Designing a nanobody against a Corallococcus DUF5666 protein

A tyrosine lies on a strand of this target, a DUF5666 domain-containing protein from Corallococcus. It belongs to a site that mixes leucines and valines with acidic residues and a short loop, and here a nanobody is mutated step by step against that surface.

Target sequence: MVDAIYTGMVYSVSSKEVVISDKGTHLPLEIGAGTRVLRDGKAISVTQLKEGEKVRAVVNLVGKSHTREIAVLTGAKARRAAGLR

Starting nanobody: EVQLQASGGGFVQPGGSLRLSCAASGATSGAYFMGWFRQAPGKEREFVSAIDVRNGNTHYYADSVKGRFTISRDNSKNTVYLQMNSLRAEDTATYYCAWMRFSSGGRLEYYWGQGTQVTVSS

In silico complex, binder last:
């Protein structure tokens, strides 16, 4: 299993796709049946994500479903993801 | 529209080394990864290694090659290399360079070069 980790801000949301902004680059992420969307460690519907939320995405480089997880970052985790110290 | 030229395969004894090269040309903008997959006869193509071409220093390896293979790229971000050390018979395969991007809709798309054969045998 080989996963890439991305952090960024939610740019747009639909039931089938979340686009995040990461260092000026838009990264489209397919939402499939195997994709987990998490807030505070709990599963939520992808449509509960809001534009501007900081997220961590886990993207599988080798599987049929590439987006494994999108987790909302809060507090100190969001500051670290944005590069603030 | 991206074209990939892989080279550097050959015949080598167990324990030996080879270095693969892959040069990308044509419509090369938009990649997130370049890397290598391999396919032995009768098996599915499997991941070997990739490098994140946006920052150039994030490297990914299949567990079967960690510690033996090293991926790298030149400053142009258009050529990647795979240094293969401590080769084993199990590494025998056709090695394919891959150029990878995210399409609209969020799927990872793969563009493949022609393979280069690596054969490890006594």
């Amino acid at each position: 299993m080989v996963d890439a980790i991305y952090t960024g801000m939610v740019y747009s949301v639909s039931s089938k796709e979340v686009v995040i902004s990461d260092k000026g680059t838009h990264l489209p992420l397919e939402i499939g049946a195997g994709t987990r969307v998490l807030r505070d460690g709990k599963a939520i519907s992808v449509t509960q994500l809001k534009e501007g939320e900081k997220v961590r995405a886990v993207v599988n480089l080798v599987g049929k479903s590439h987006t494994r997880e999108i987790a909302v970052l809060t507090g100190a985790k969001a500051r670290r993801a944005a590069g603030l110290r | 529209e991206v074209q990939l030229q892989a080279s550097g395969g050959g015949f080598v004894q167990p324990g030996g080394s080879l270095r693969l090269s892959c040069a990308a040309s044509g419509a090369t903008s938009g990649a997130y990864f370049m890397g290598w997959f391999r396919q032995a006869p009768g098996k599915e193509r499997e991941f070997v290694s990739a490098i994140d071409v946006r920052n150039g220093n994030t490297h990914y390896y299949a567990d079967s090659v960690k510690g033996r293979f090293t991926i790298s790229r030149d400053n142009s971000k258009n050529t990647v290399y795979l240094q293969m050390n401590s080769l084993r018979a199990e590494d025998t395969a056709t090695y394919y360079c891959a150029w990878m991007r995210f399409s609209s809709g969020g799927r990872l798309e793969y563009y493949w070069g022609q393979g280069t054969q690596v054969t490890v045998s006594s």

Every structure and every effect on binding described here is a computer prediction, with nothing measured at the bench. Residues are numbered sequentially along each chain, without an antibody numbering scheme.

At the start, the binder's CDR1 loop puts Phe33 against target Ala4, Tyr6 and Leu61, while framework residues Phe47 and Tyr60 add nonpolar contacts. In CDR3, Phe102 rests on target Leu27, Pro28 and Val59, and Arg107 pairs with target Glu30. Each step modifies the running best and is compared with it.

Step 1. Q: What does Arg54Phe do in the binder's CDR2? A: Computed binding goes up, and the mutation is kept. Arg54 forms a salt bridge with target Asp22, whereas Phe54 lies against target Tyr6, Asp22 and Thr25 and makes a backbone hydrogen bond to Lys23. Binder Asn55 also gains contacts with target Ile5 and Tyr6, although CDR1 loses those with Ala4, His26 and Leu27. Covering this patch with a ring seems to be worth more than the charge pair.

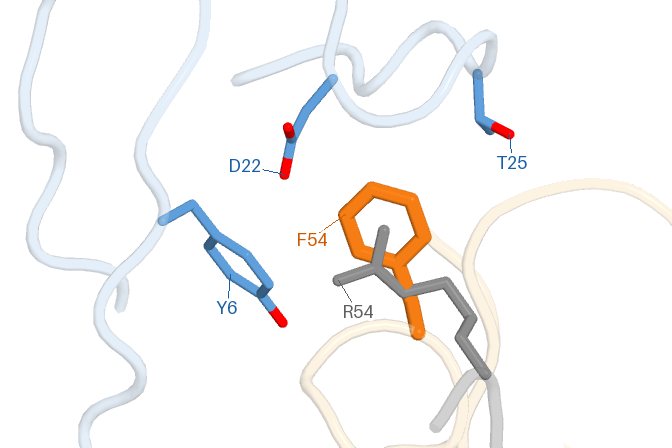
Arg54Phe beside target Tyr6, Asp22 and Thr25, with the old side chain in gray, the new one in orange and target residues in blue. In every panel, a dashed line is a polar contact in that particular model; the text counts only contacts that most of the models share.

Step 2. Q: How do Ser29Asp, Thr58Ser and Leu108Arg fare together? A: The result is a better predicted binder, and all three carry forward. Binder positions 29 and 58 have no lasting contact with the target before or after. In CDR3, Leu108 leans on target Leu61, while Arg108 hydrogen-bonds to the backbone of Asn60, Leu61 and Gly63. Arginine is well suited to gathering backbone carbonyls, though this step alone cannot divide the credit.

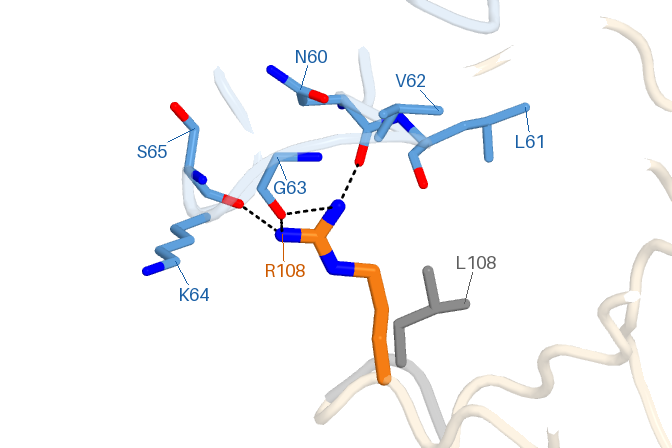
Leu108Arg beside the target stretch from Asn60 to Ser65.

Step 3. Q: What comes of Gly105Ser in CDR3? A: Predicted affinity is lower, so glycine stays. The backbone of Gly105 hydrogen-bonds to target Glu17, but Ser105 only grazes Glu17 and Glu30. Glycine adopts backbone shapes that other residues find costly, and this bond may depend on one.

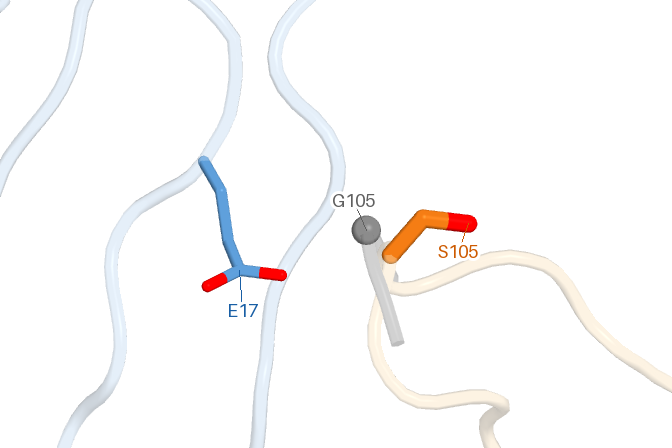
Gly105Ser next to target Glu17.

Step 4. Q: What happens with Arg108Asn in the binder? A: Computed binding goes down sharply, and the mutation is dropped. Arg108 bonds to the backbone of target Asn60, Leu61 and Gly63, whereas the variant cannot be placed reliably on the target. Asparagine also donates hydrogen bonds, but it is uncharged and probably too short for this job.

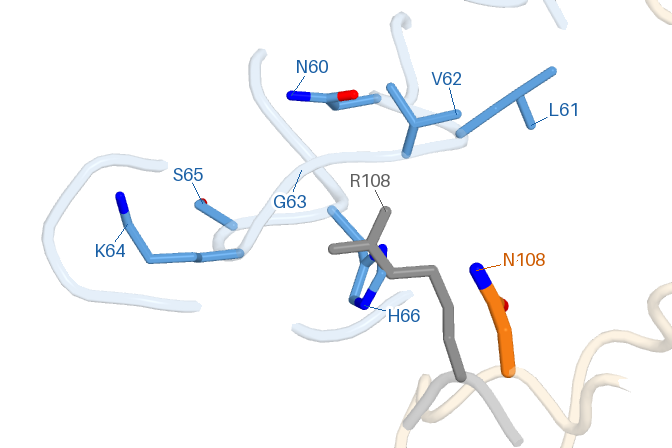
Arg108Asn with target residues Asn60 through His66.

Step 5. Q: How does CDR3 respond to Gly106Asp? A: The mutation is predicted to diminish binding greatly and is discarded. Gly106 skims target Glu17, Pro28, Leu29 and Glu30, and the variant yields no trustworthy arrangement to compare. A side chain may crowd this close approach, with a negative charge near the glutamates perhaps adding to the cost.

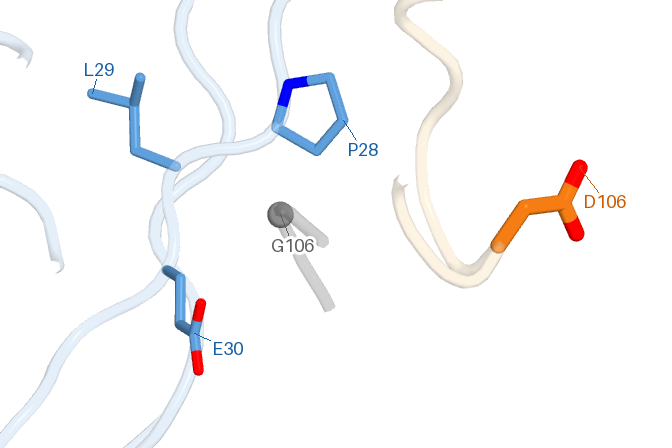
Gly106Asp laid onto the earlier design's pose, near target Pro28, Leu29 and Glu30.

Step 6. Q: What is the joint effect of Ala31Gly, Phe54Tyr and Tyr110Gln? A: This is a poorer predicted binder, and the running best stands. Binder position 31 loses its contact with target Leu27, although neighboring Tyr32 picks one up. Tyr54 still meets target Tyr6, Thr25 and Leu27 but no longer Asp22, and Gln110 lacks the hydrogen bond from Tyr110 to the target's Leu61 backbone. Any of these losses could contribute.

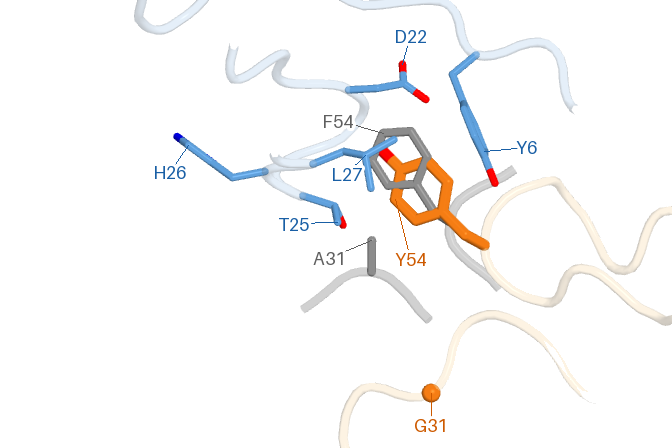
Phe54Tyr and Ala31Gly with target Tyr6, Asp22, Thr25, His26 and Leu27.

Step 7. Q: What does a ring in CDR3 do, through Gly106Tyr? A: Predicted affinity is much lower, and Gly106 remains. Its light contact with target Glu17 and Pro28 through Glu30 gives way to a complex too uncertain to interpret. Tyrosine is neutral, so the trouble it shares with aspartate is more likely bulk or lost backbone freedom than charge.

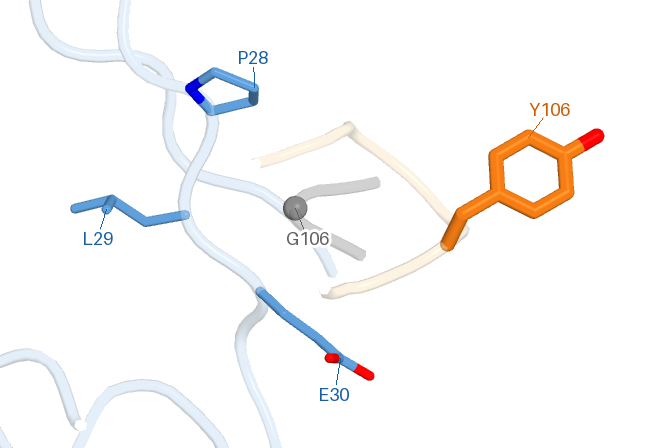
Gly106Tyr superimposed on the earlier design's pose, beside target Pro28, Leu29 and Glu30.

Step 8. Q: What if Arg108Leu restores the binder's original residue? A: Computed binding goes down, so arginine is retained. Leucine settles against target Leu61 and His66, but its side chain cannot hydrogen-bond to the backbone of Asn60, Leu61 and Gly63. Because binder Asp29 and Ser58 are still present, this comparison isolates a predicted benefit from the arginine introduced in step 2.

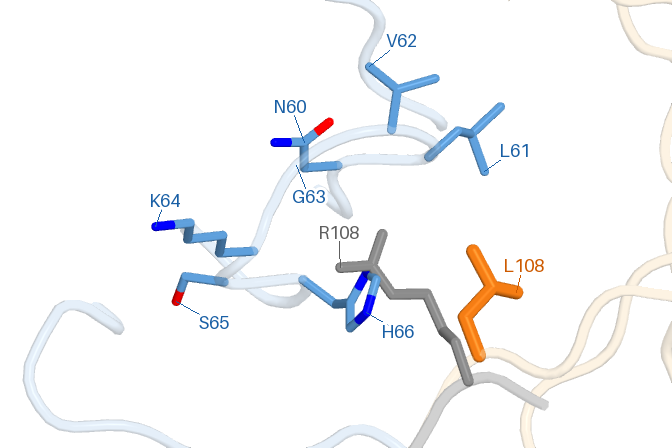
Arg108Leu alongside target Asn60 through His66.

Step 9. Q: How does the binder fare with Arg108Tyr? A: It is a much poorer predicted binder, and the mutation is set aside. Tyr108 touches target Ser65 in place of arginine's bonds to Asn60, Leu61 and Gly63. A rigid ring with a hydroxyl apparently cannot follow this loop as arginine's flexible chain and branched tip do.

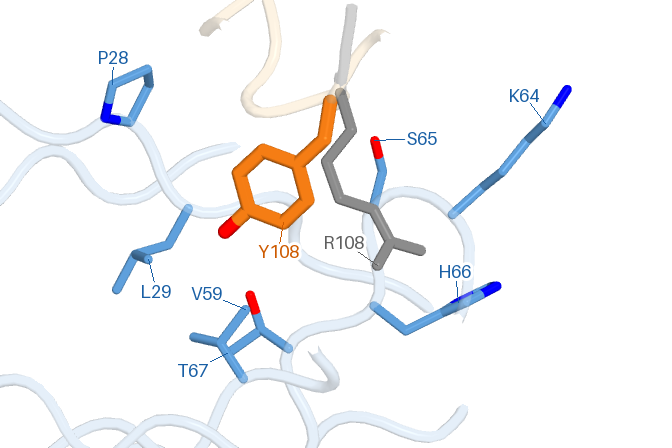
Arg108Tyr among target residues including Val59, Lys64, Ser65 and His66.

Step 10. Q: What follows when Tyr32Phe removes a hydroxyl from CDR1? A: The mutation is predicted to boost binding greatly and joins the running best. Neither ring holds a steady contact with the target. Elsewhere, binder Phe102 gains contact with target Tyr6 as binder Asn55 loses it. The loops may settle differently, but the contacts do not explain so large a gain.

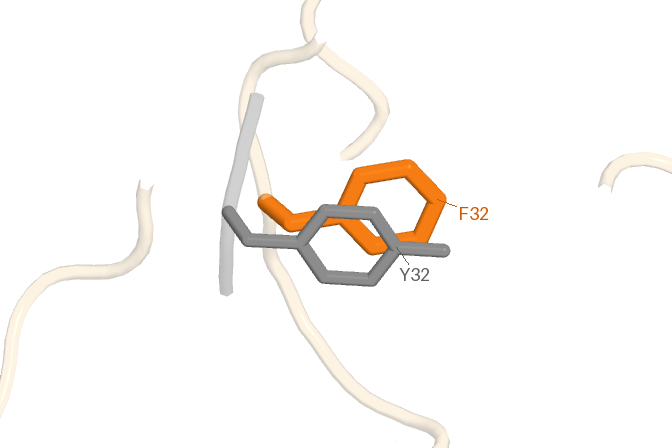
Tyr32Phe, with no target residue near enough to be drawn.

Step 11. Q: Where does Asn55Pro in CDR2 lead? A: Computed binding goes down steeply, and Asn55 stays. The asparagine hydrogen-bonds to the target's Thr7 backbone and to Asp22, while proline simply rests against Asp22, Lys23 and Thr25. Binder Phe54, Phe102 and Arg108 lose contacts too. Proline has no hydrogen-bond donor and restricts the backbone, so both chemistry and loop shape may suffer.

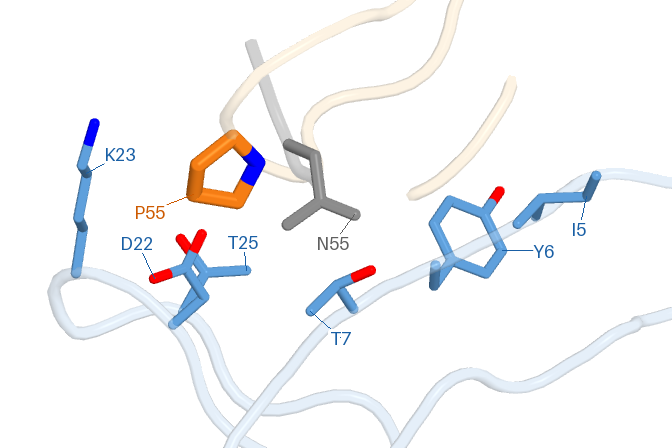
Asn55Pro with target Ile5 through Thr7, Asp22, Lys23 and Thr25.

Step 12. Q: What does Tyr110Ile change in CDR3? A: Predicted affinity is lower, so tyrosine is kept. Tyr110 hydrogen-bonds to the backbone of target Leu61, which isoleucine hardly reaches. Binder Arg108 also trades its bonds to target Leu61 and Gly63 for a bond to Ser65 and loses touch with Val62. This suggests that Tyr110 helps position the arginine as well as gripping the loop itself.

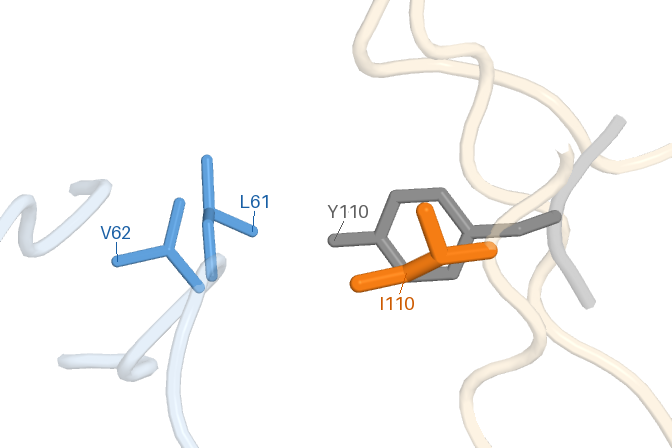
Tyr110Ile near target Leu61 and Val62.

Step 13. Q: How do Phe54Met, Ser104Phe and Arg108Tyr behave in combination? A: Together they are predicted to diminish binding severely, and none is kept. In the running best, Phe54 covers the patch around target Tyr6, Ser104 brushes target Glu17, and Arg108 holds the loop around target Leu61. The variant has no dependable placement. Arg108Tyr is a suspect after step 9, but the three effects cannot be separated here.

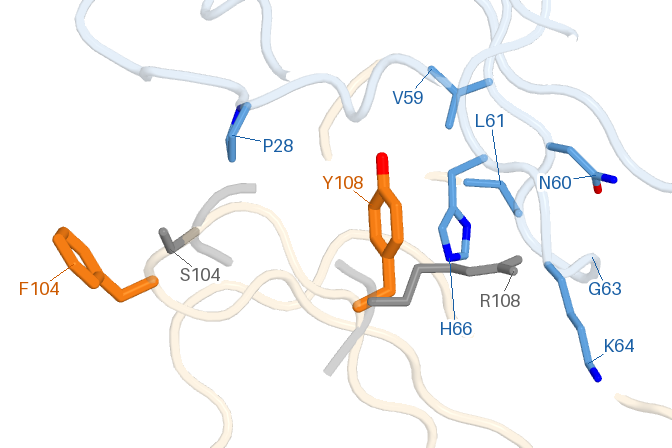
Arg108Tyr and Ser104Phe with target residues including Pro28, Asn60, Leu61 and His66.

Step 14. Q: What is the effect of Gly106Thr in the binder? A: Computed binding goes far down, leaving the running best unchanged. Thr106 does not maintain even glycine's faint contacts around target Pro28. Binder Phe102 loses target Val59, and binder Arg108 loses its bond to Leu61 and its contact with Val62. As aspartate and tyrosine also hint, a side chain here seems to unseat CDR3.

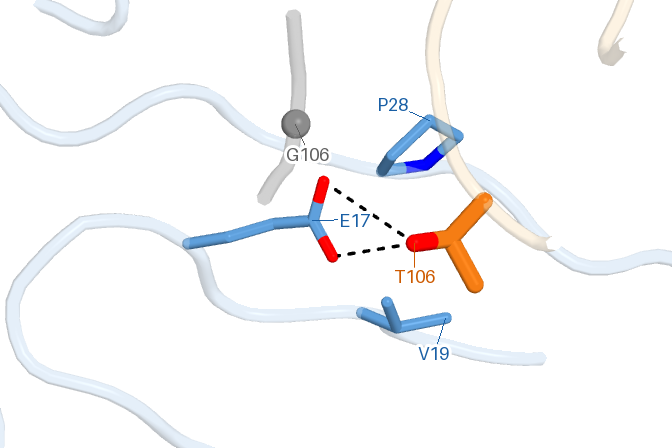
Gly106Thr near target Glu17, Val19 and Pro28, with the old binder laid onto the new pose.

Step 15. Q: What does Arg108Tyr do alone, with Phe32 now in the binder? A: Predicted affinity is again much lower, and Arg108 stays. Arginine both bonds to the target loop's backbone and lies along Leu61 and Val62, while the tyrosine variant finds no convincing fit. This mutation is therefore enough for a large loss without its companions from step 13.

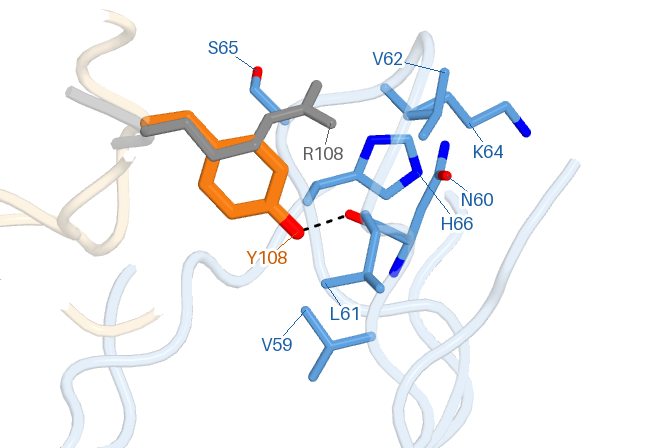
Arg108Tyr beside target Val59 through Val62 and Lys64 through His66.

Step 16. Q: What happens when Phe54Arg returns arginine to CDR2? A: The variant is a far poorer predicted binder and is not retained. Phe54 by now spans target Tyr6, Ile20, Ser21, Asp22, Thr25 and Leu27. Arg54 keeps only Tyr6 and does not recover its original salt bridge, while binder Asn55 loses target Thr7 and Asp22. The ring appears both to fill this patch and to steady its neighbor.

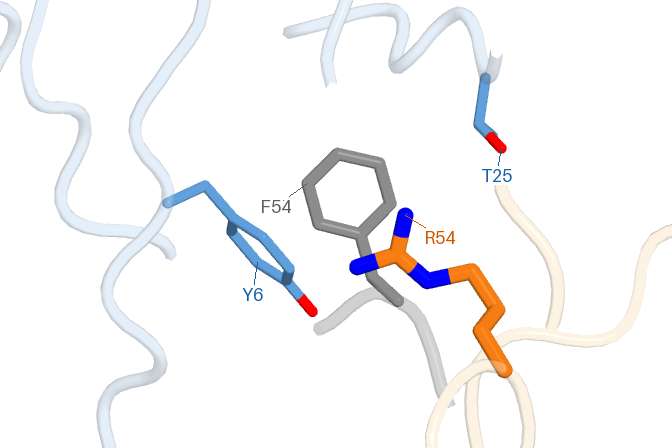
Phe54Arg by target Tyr6 and Thr25, with the old binder superimposed on the new pose.

Step 17. Q: What results from combining Phe54Arg, Asn55Ser and Gly105Ser? A: Computed binding goes down heavily, and all three are dropped. The original binder residues engage the target's Tyr6 patch, Thr7 and Glu17 respectively, and the variant's position is too uncertain to show what survives. Phe54Arg and Gly105Ser each lower predicted affinity alone, so the part played by Asn55Ser is unknown.

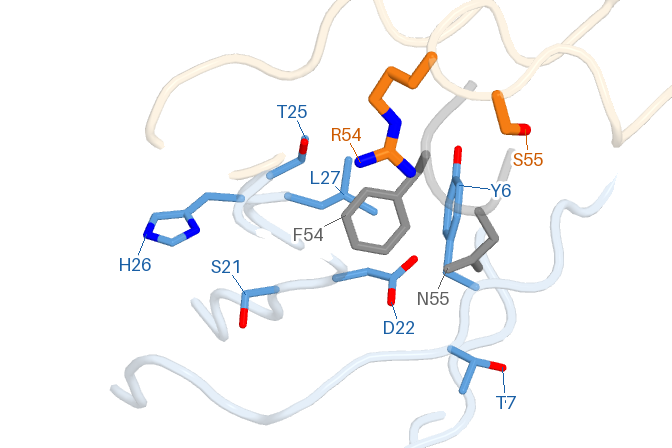
Phe54Arg and Asn55Ser laid onto the earlier design's pose, near target residues including Tyr6, Thr7, Asp22 and Leu27.

Step 18. Q: How does Ser103Ala play out in CDR3? A: It is predicted to diminish binding, so serine remains. Both residues make only glancing contact with target Pro28, which leaves the loss unexplained by the interface.

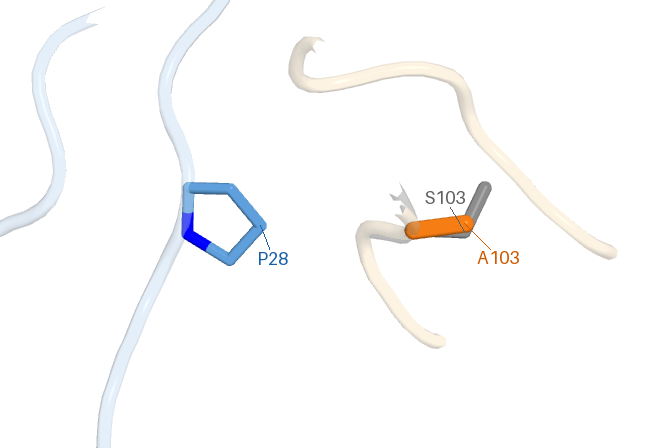
Ser103Ala next to target Pro28.

The best design overall comes from step 10 and carries Ser29Asp, Tyr32Phe, Arg54Phe, Thr58Ser and Leu108Arg. Its predicted affinity is much higher than that of the starting nanobody, with moderate confidence in the modelled interface.

Final nanobody: EVQLQASGGGFVQPGGSLRLSCAASGATDGAFFMGWFRQAPGKEREFVSAIDVFNGNSHYYADSVKGRFTISRDNSKNTVYLQMNSLRAEDTATYYCAWMRFSSGGRREYYWGQGTQVTVSS

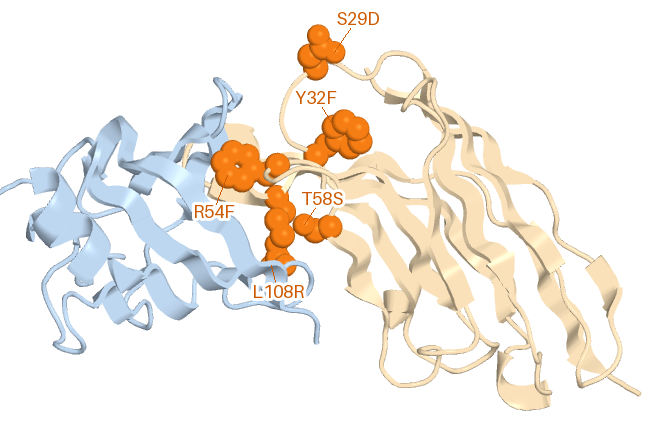
The whole final complex, with the target in pale blue, the binder in pale orange and side chains that differ from the start as orange spheres.

The predictions favor aromatic rings over this target's strands. Binder Phe54 covers the patch around target Tyr6, Thr25 and Leu27, and binder Phe102 reaches from Tyr6 to Val59 and Leu61. The binder's Phe33, Phe37, Phe47 and Tyr60, never mutated here, extend the cover across target Val2, Ala4, Leu61 and Val62. Away from direct contact, phenylalanine is strongly preferred to tyrosine at binder position 32, for reasons that remain unclear.

They also favor hydrogen bonds to the target's exposed backbone. That means arginine at binder position 108 and tyrosine at 110 for the loop around target Leu61, and asparagine at 55 for target Thr7. CDR3 does best with Ser103, Gly105 and especially Gly106 left alone. The choices predicted to cost the most, and so the ones to avoid in the binder, are a side chain at 106, asparagine or tyrosine at 108, proline at 55 and arginine at 54.